Our target is an acyl-CoA thioesterase, with this sequence: MNGYPQWDQRDLTELLSLEPVTENSWRSYVCDANIHGQVFVGQLLGQALWAPAQTCHGRCPASLQVTFLNRAAPQQSVEFSVDTLRDGHRLSRRLIHGVQGDGLILSANASFQVAQAEAPPRPARPRQIPPPESLPTLPQACAQDLRQSRHLQLRCSKAPLLDIRPVPCSEGQASVDYWMRLVPPLAGEGVLHHAALAYMSCSWLPAELLSQPGTDVPELHWQISTLNHSLWFHSQTLNTNDWLLFASEAVVSHGGRSLIRTHIYQSNGRLLASMAQDLLAVARTS

And here is the 88-residue minibinder we start from: SSFNIYRFFSSDTSDEAQRRKLSREIAEFIRERMEEEPGGSEEARELLRQILEIASSGSVDESDLEEIRELWREYFRARQEDFARRRQ

The predicted pose of the binder on its target:
């Protein structure tokens, strides 16, 4: 009768660290539910990385690819099972299933690699990026519209946990840039920062990049469903307590479908991660 | 009995009756957990005993809940290490 406990947003470690059930399975014990009464996809992404990391004996995350099959209900825990596909000299490969009862919520693949020296910087983020301290927070930037837009309310619901600072776009700029950091600092090491980045990676979707489901659906009557979410980590020492620059662009955005590609940079210009999101705008019936 | 301990961490502790209820409920939860996994490592068992000692005081206030919350995180770490040893 009583619901599954809602996460109080005080400590992301508590959300992302799962209760071990067997040698190869874990379950959530707290829920980050969104305003639509569904488990936030960022929780599931972070947990889908954290669980297999427990089987990889000090190897660092290299990639995560998730297919979402059903929305997770906040009233039940999500159980993550992990299968070892391969343990090679350089790479470990894992298959992850996230379930609630008999329902498959997600299927994922993760790769972990031996420790390596940091990769050299990649071609950079857009020039002349204002420092994050000079920019308003997302709630401040949206204050005039916030009460009238459910989309903005959803996206601002993680403040102040996630400090998001939208960067004004230059004329003709293809990317939409924003700074993000985790405000209560994570004290942990190892995979926790990579799992936190996975959590953060679906926390903001600039409206400019999205396609609506159709011209006859009112703007406030649709929501975004993630079909696939892929992350590639280029740094083994990334730190989510630092300001991270997200540079997002729509590869295709039409007919309610969007493929969004994002590169994630340290403030010094080092490329830390890349991601792709396959998104569907769905009309809300209630 | 089926309650997740995390539910207790946001409880209202301003009322003495609530603090006594929390003491009983958390202690019962911990005793059940100790019975379910008697073969855990000494570290994991000691962490549960520490939580039980706090919960069995008769009254659990906000500072007690914060301490239990910290110990529970350590218990999860110890449990994960126990399972990691079984995998090797």
């Amino acid at each position: 009768m009583n619901g599954y406990p809602q996460w109080d947003q005080r400590d992301l470690t508590e959300l992302l660290s799962l209760e071990p059930v067997t040698e190869n399975s874990w379950r959530s014990y707290v829920c980050d539910a969104n305003i639509h009464g569904q488990v936030f996809v960022g929780q599931l992404l972070g947990q889908a990385l954290w669980a297999p990391a427990q089987t990889c004996h000090g190897r660092c995350p290299a990639s995560l690819q998730v297919t979402f099959l059903n929305r997770a209900a906040p009233q039940q825990s999500v159980e993550f099972s992990v299968d070892t596909l391969r343990d090679g000299h350089r790479l470990s490969r894992r298959l992850i299933h996230g379930v609630q009862g008999d329902g498959l919520i997600l299927s994922a693949n993760a790769s972990f690699q031996v420790a390596q020296a940091e990769a050299p910087p990649r071609p950079a983020r857009p020039r002349q990026i204002p420092p994050p301290e000079s920019l308003p927070t997302l709630p401040q930037a949206c204050a005039q519209d916030l009460r009238q837009s459910r989309h903005l309310q959803l996206r601002c619901s993680k403040a102040p946990l996630l400090d998001i600072r939208p960067v004004p776009c230059s004329e003709g700029q293809a990317s939409v840039d924003y700074w993000m950091r985790l405000v209560p600092p994570l004290a942990g090491e190892g995979v926790l920062h990579h799992a936190a980045l996975a959590y953060m990676s679906c926390s903001w979707l600039p409206a400019e990049l999205l396609s609506q489901p159709g011209t006859d659906v009112p703007e406030l009557h649709w929501q975004i469903s993630t079909l696939n979410h892929s992350l590639w980590f280029h740094s083994q020492t990334l730190n989510t307590n630092d300001w991270l620059l997200f540079a997002s662009e729509a590869v295709v955005s039409h007919g309610g479908r969007s493929l969004i590609r994002t590169h994630i940079y340290q403030s010094n210009g080092r490329l830390l991660a890349s991601m792709a999101q396959d998104l569907l705008a769905v009309a809300r019936t209630s | 009995s089926s309650f997740n301990i995390y539910r207790f961490f946001s409880s209202d502790t301003s009322d003495e009756a609530q603090r006594r209820k929390l003491s009983r409920e958390i202690a019962e939860f911990i005793r059940e957990r100790m019975e379910e996994e008697p073969g855990g490592s000494e570290e994991a068992r000691e962490l549960l005993r520490q939580i039980l000692e706090i919960a069995s005081s008769g009254s659990v206030d906000e500072s007690d809940l914060e301490e239990i919350r910290e110990l529970w995180r350590e218990y999860f770490r110890a449990r994960q290490e126990d399972f990691a040893r079984r995998r090797q």

The site runs from the target's N-terminal loop, past E14 in a helix, along the strand from E19 to T22, and over to Y29 and V30. The binder meets it mainly with its first and fourth helices. Every structure and binding effect you will see is computed, not measured, and could be mistaken. Each mutant is built on the best design so far, which I call the template, and compared with it.

Let's begin with Y6Q/F76Y/Q88S. Y6, in the first helix, rests on target P5, W7, Y29 and V30 and hydrogen-bonds to target D8. F76, in the fourth, lies against target L18, E19 and Y29, while the terminal Q88 has no regular partner. When this is modeled, it appears to impair binding severely. No reliable binding arrangement emerges, so we cannot say which change is responsible.

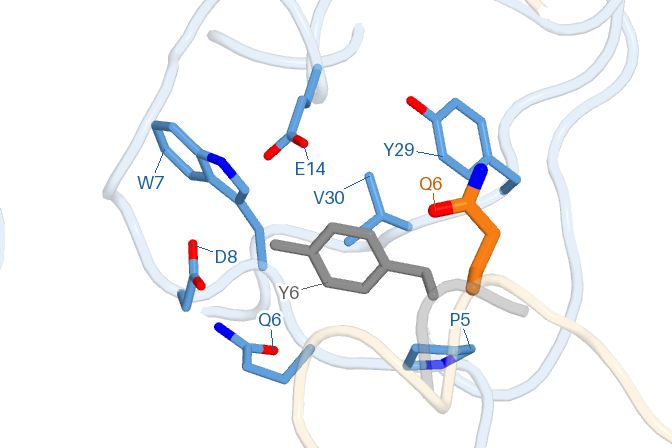
Y6Q laid onto the earlier pose near target P5, W7, D8 and Y29, with the old side chain gray, the new one orange and target residues blue. Only one of the repeated predictions is pictured each time, with dashes for its possible hydrogen bonds; only those that persist from model to model count as bonds in the text.

Next is S10N/R73K. S10 sits in a loop without a lasting contact, and R73, in the fourth helix, forms salt bridges with target D11 and E14. With these changes, the predicted association improves, and this becomes the template. K73 keeps the salt bridges, while N10 now touches target D8 and hydrogen-bonds to it. The longer amide may supply a useful bond, though we cannot divide the credit.

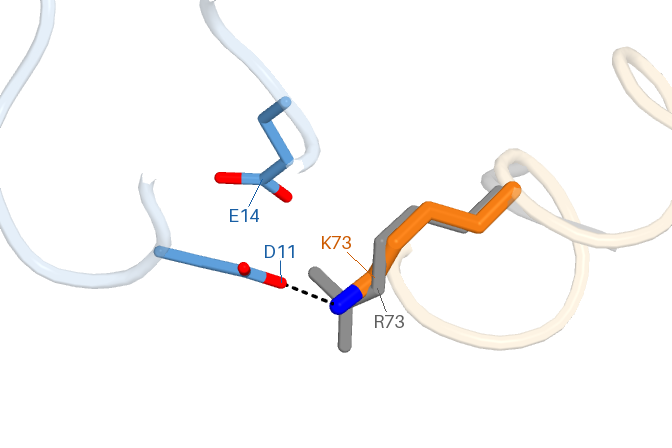
R73K beside target D11 and E14.

Now take R69M/F76L. R69, also in the fourth helix, pairs with target D8 and E14, close to the positive target R10, and F76 covers target E19 and Y29. Here affinity will probably fall sharply. L76 keeps those neighbors, but M69 makes no steady contact, and binder N10 loses its bond to target D8. I suspect the missing charge, although both changes could contribute.

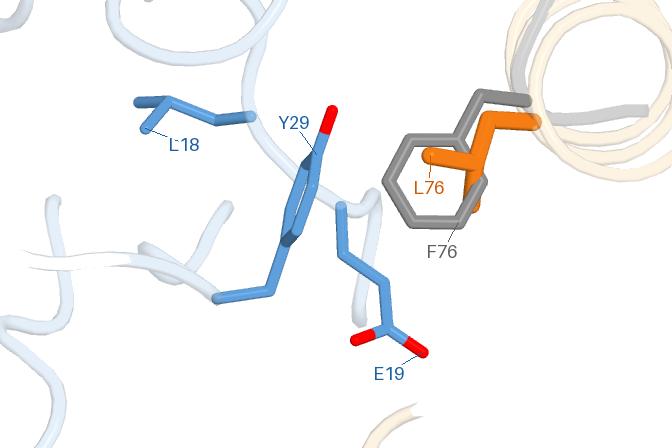
F76L among target L18, E19 and Y29.

What about Y6Q alone, replacing the ring that lies between the target's N-terminal loop and Y29? This mutant is expected to lose affinity. The glutamine touches only target V30, and the hydrogen bonds to target D8 disappear. Tyrosine probably suits this spot because it offers a broad surface and hydrogen bonding together.

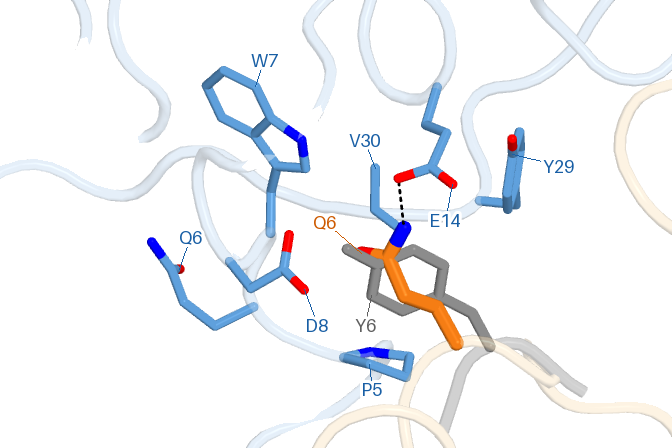
Y6Q with target P5, W7, D8, Y29 and V30.

Then comes Y6H/Q80V, which changes that same tyrosine along with Q80, a fourth-helix residue hydrogen-bonded to target W26. In the model, binding appears greatly impaired. H6 touches target E14, Y29 and V30 but loses P5, W7 and D8. V80 meets target P20 and W50, yet cannot make the bond to W26. Either loss of hydrogen bonding could matter.

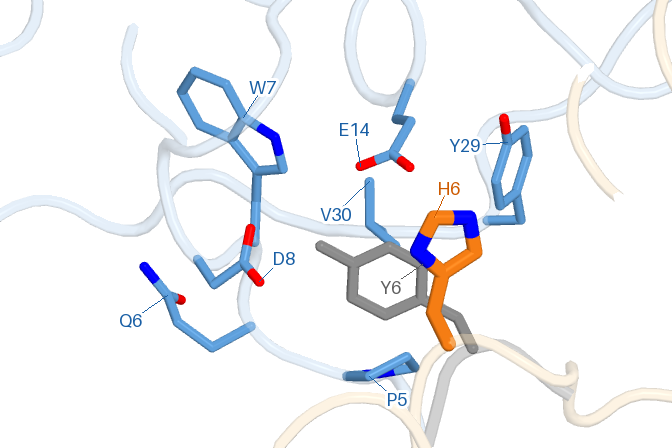
Y6H with target W7, D8, E14, Y29 and V30.

Y6S/K73R again replaces the tyrosine bonded to target D8, and returns the lysine facing target D11 and E14 to arginine. The modeled association deteriorates badly. R73 keeps the salt bridges, while the binder's S6 contacts only target Y29, including a bond to its backbone. Serine is probably too small to cover the patch, though the arginine may share the blame.

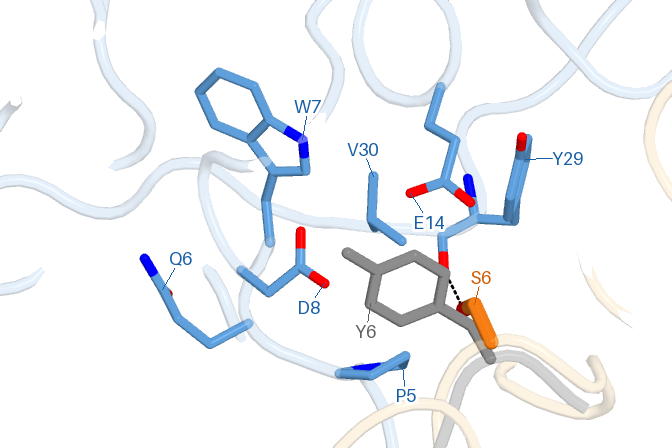
Y6S with target P5, W7, D8, Y29 and V30.

Consider K73E by itself, at the residue paired with target D11 and E14. In this event, affinity will probably drop steeply. The prediction finds no convincing way for the proteins to meet. A carboxylate facing an acidic patch should be repelled, which fits with both lysine and arginine forming salt bridges here.

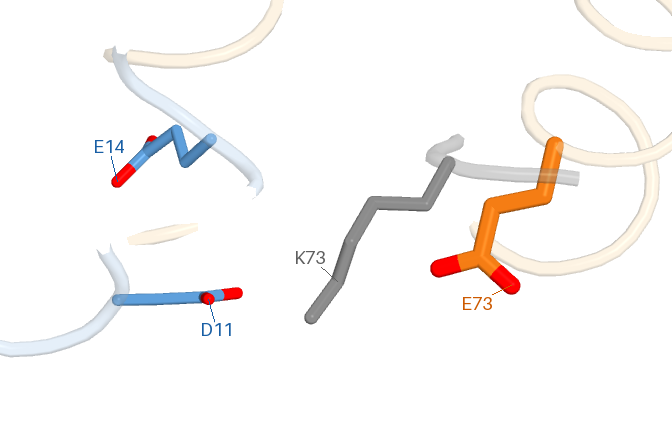
K73E with target D11 and E14.

We turn to F76M, where the phenylalanine lies on target E19 and Y29. This mutant is predicted to gain affinity, and we adopt it as the template. M76 keeps both neighbors, and elsewhere binder Y6 picks up target E14 and binder R7 packs against target P5. Perhaps a flexible chain lets the helices settle better than a rigid ring does, since the local contacts alone don't explain the gain.

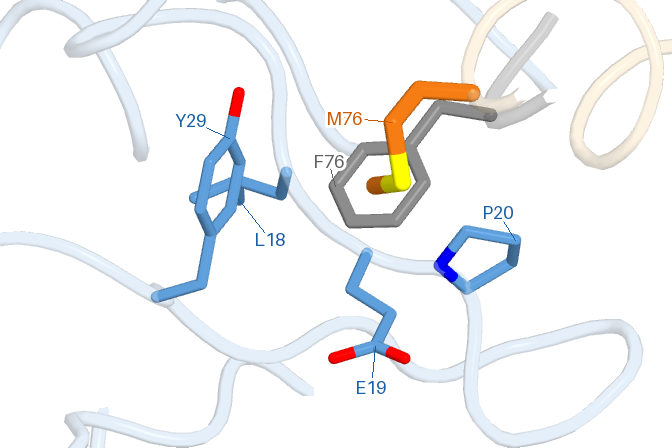
F76M among target L18, E19, P20 and Y29.

Now R69T/Q88R. R69 bridges to target D8 and E14 and leans on target R10, while Q88 has no steady partner. Modeling suggests that binding is heavily impaired. T69 only grazes target E14, and R88 only grazes target H57. Binder Y6 also loses target W7 and D8. A short, neutral threonine presumably cannot replace the arginine's reach and charge, and a new charge at the tail offers no apparent rescue.

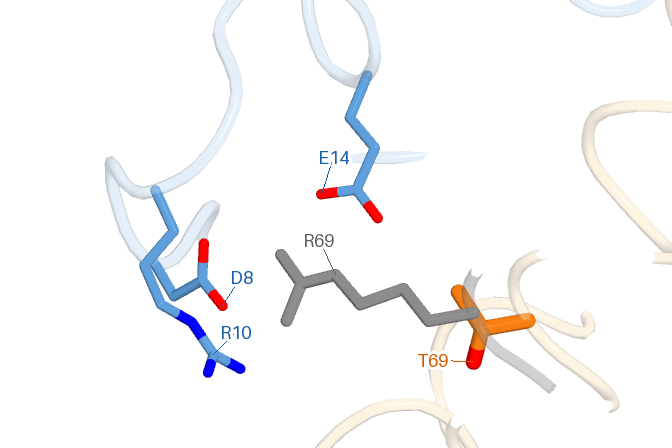
R69T with target D8, R10 and E14.

E66D/R69Q changes neighbors on the fourth helix: E66, which pairs with target R10, and R69, which pairs with target D8 and E14. The computed association becomes much weaker. D66 keeps its charge but loses its partner, and Q69 just brushes target E14. Binder K73 also loses its bridge to target D11. This charged network probably depends on length as well as charge.

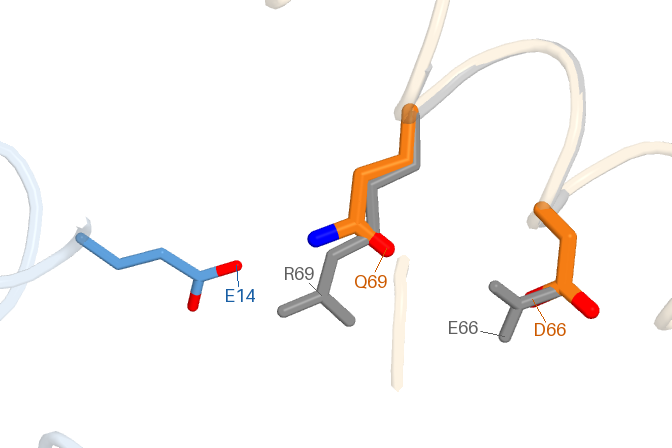
R69Q and E66D near target E14, with the old binder laid onto the new pose.

R69A changes only the arginine that bridges target D8 and E14. Affinity will probably decrease a great deal. A69 has no lasting contact, and binder Y6 again loses target W7 and D8. So losing this side chain is enough for a large predicted penalty. I infer that it both pairs with the acids and helps hold the target's loop against Y6.

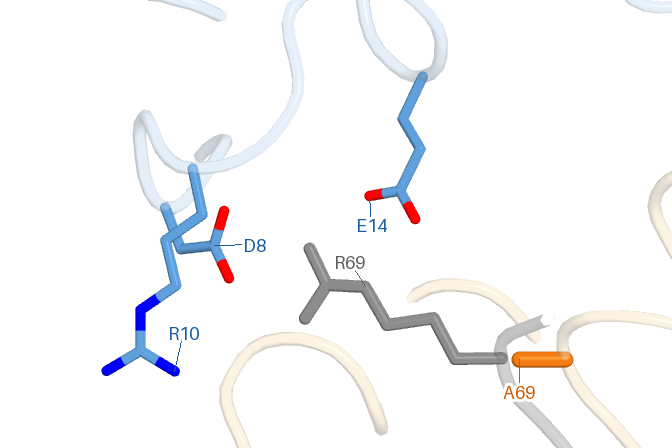
R69A with target D8, R10 and E14.

Here is Y6I/R7I/M76V. Y6 spans the patch from target P5 to V30, R7 rests on target P5, and M76 lies on target E19 and Y29. This mutant is expected to lose affinity. The binder shifts position. I7 and V76 keep their partners, and I6 holds target P5, W7 and V30 but loses D8, E14 and Y29. Greasy, branched side chains seem to preserve some packing without replacing the polar bonds.

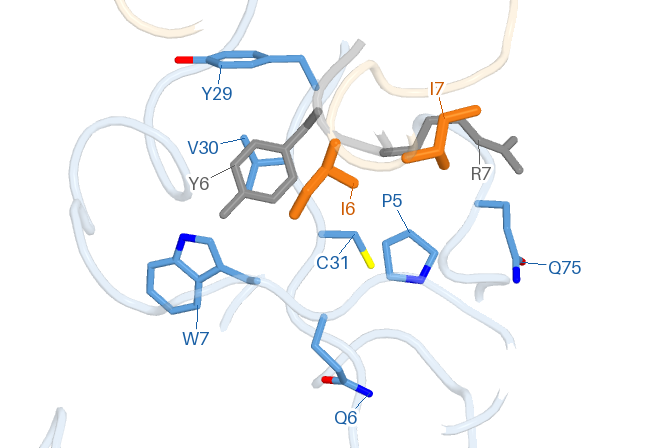
Y6I and R7I near target P5, W7, Y29 and V30, with the old binder laid onto the new pose.

Next, E37H/S63A/F83L. Neither E37, in a loop, nor S63, in the fourth helix, has a steady contact, while F83, farther along that helix, covers target P20 through E23. This appears to enhance binding in the model, and it becomes our template. L83 retains target P20, T22 and E23, H37 grazes target V21 and R27, and A63 stays out of contact. Binder E36 gains a salt bridge to target R27, binder W72 meets target E19, and binder Y6 meets target Q6. Better seating along the strand is plausible, but no single change can take the credit.

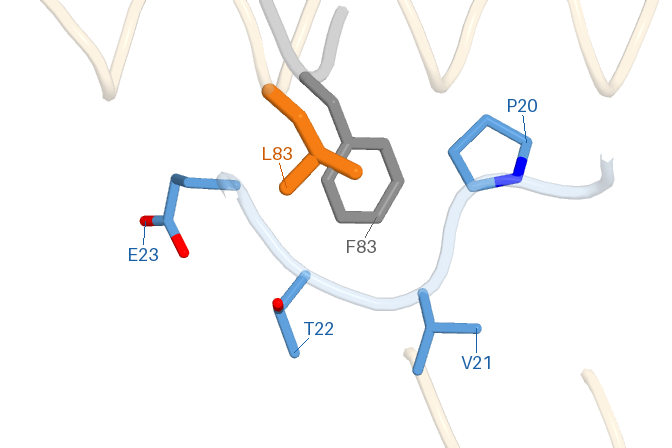
F83L beside target P20, V21, T22 and E23.

Let's look at F3A, in the binder's N-terminal loop, where the ring only skims target G3 and Q75. With this change, the predicted association deteriorates. A3 has no regular partner, and binder Y6 loses target Q6. Such light contacts hardly explain the result, though the ring may help position the first helix.

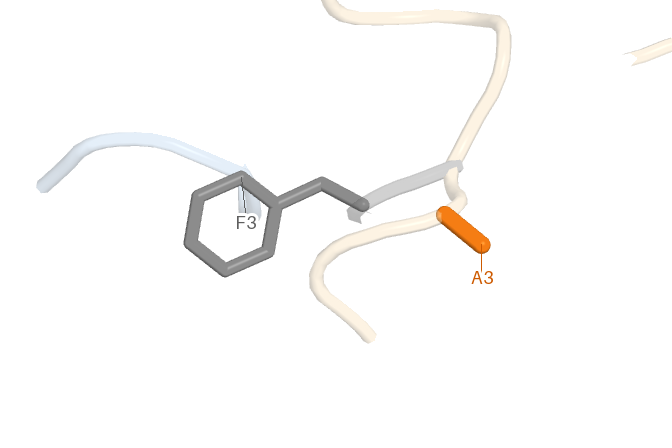
F3A, with the old binder laid onto the new pose and no target residue close enough to draw.

R7M changes the first-helix arginine that rests on target P5. Affinity will probably decrease sharply. M7 still touches target P5 and adds G3, but binder N10 loses target D8 and binder Y6 loses target Q6. The arginine has no salt bridge to the target to lose, so its role is unclear. Its charge might help orient this end of the binder.

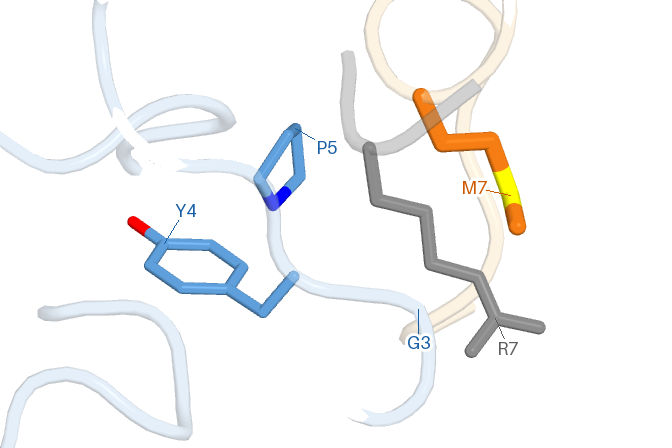
R7M beside target G3, Y4 and P5.

Now I5A/Y6Q/D82E. I5, in the first helix, and D82, in the fourth, have no steady contacts, while Y6 lies on target P5, Q6, W7, Y29 and V30 and bonds to D8. This mutant is predicted to lose affinity. The binder's A5 and Q6 make backbone hydrogen bonds with target Y29, and the glutamine also bonds to the backbone of target P5 and C31. E82 stays out of contact. Both positions 6 and 10 lose their bonds to target D8, and the new bonds apparently don't compensate.

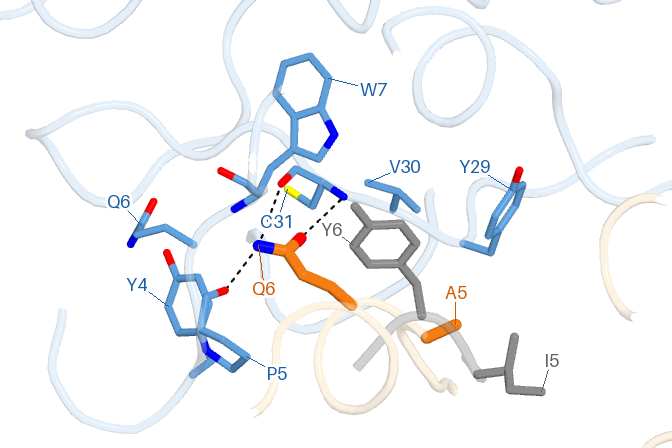
Y6Q and I5A near target P5, W7, Y29 and C31.

F3A/Y6Q combines changes we have seen separately, at the ring skimming target G3 and Q75 and the ring bonded to target D8. As modeled, it appears to impair binding. A3 brushes target S77, and the glutamine touches target Q6, W7 and V30 and bonds to the backbone of Y29 and C31. Positions 6 and 10 again lose their bonds to target D8, which suggests that backbone bonding is a poor substitute.

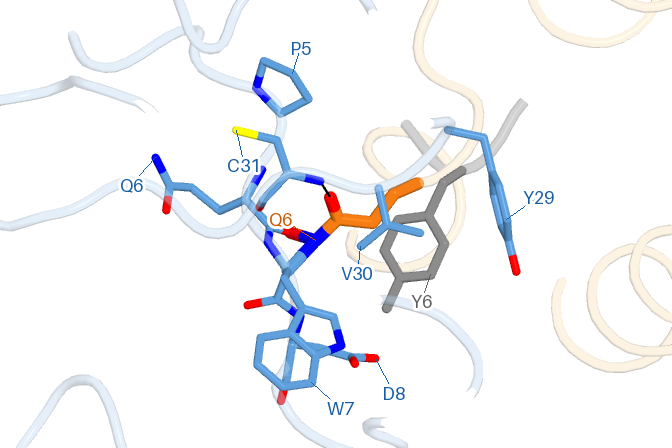
Y6Q with target Q6, W7, D8, Y29, V30 and C31.

That leaves the template carrying S10N/E37H/S63A/R73K/F76M/F83L as the best design. It is predicted to bind far better than the start, with a confidently modeled interface, and its sequence is: SSFNIYRFFNSDTSDEAQRRKLSREIAEFIRERMEEHPGGSEEARELLRQILEIASSGSVDEADLEEIRELWKEYMRARQEDLARRRQ

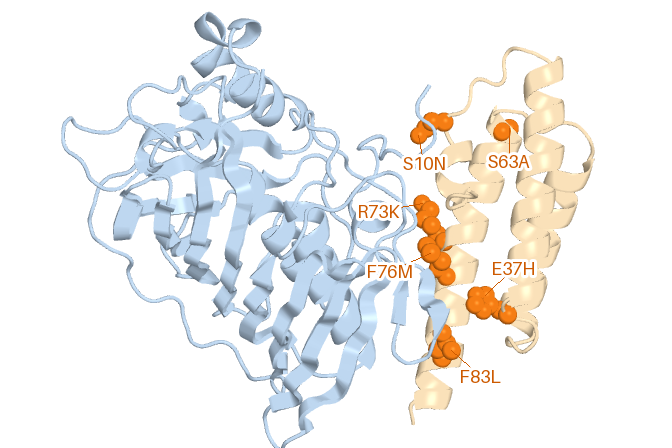
The final complex, with the target pale blue, the binder pale orange and the side chains that differ from the start as orange spheres.

So what does this target want? The predictions favor long, positive side chains at binder positions 69 and 73, facing target D8, D11 and E14: arginine at 69, and lysine in the best design at 73. They favor tyrosine at 6, covering target P5, W7, Y29 and V30 while bonding to D8, with R7 and F3 retained nearby. At 76, they prefer methionine to phenylalanine against target E19 and Y29.

With less certainty, since these positions never change alone, they support asparagine at 10 for target D8, glutamate at 66 for target R10, glutamine at 80 for target W26, and leucine at 83 along the strand. They argue against an acid at 73, a neutral residue at 69, a smaller side chain at 6 or 3, and methionine at 7.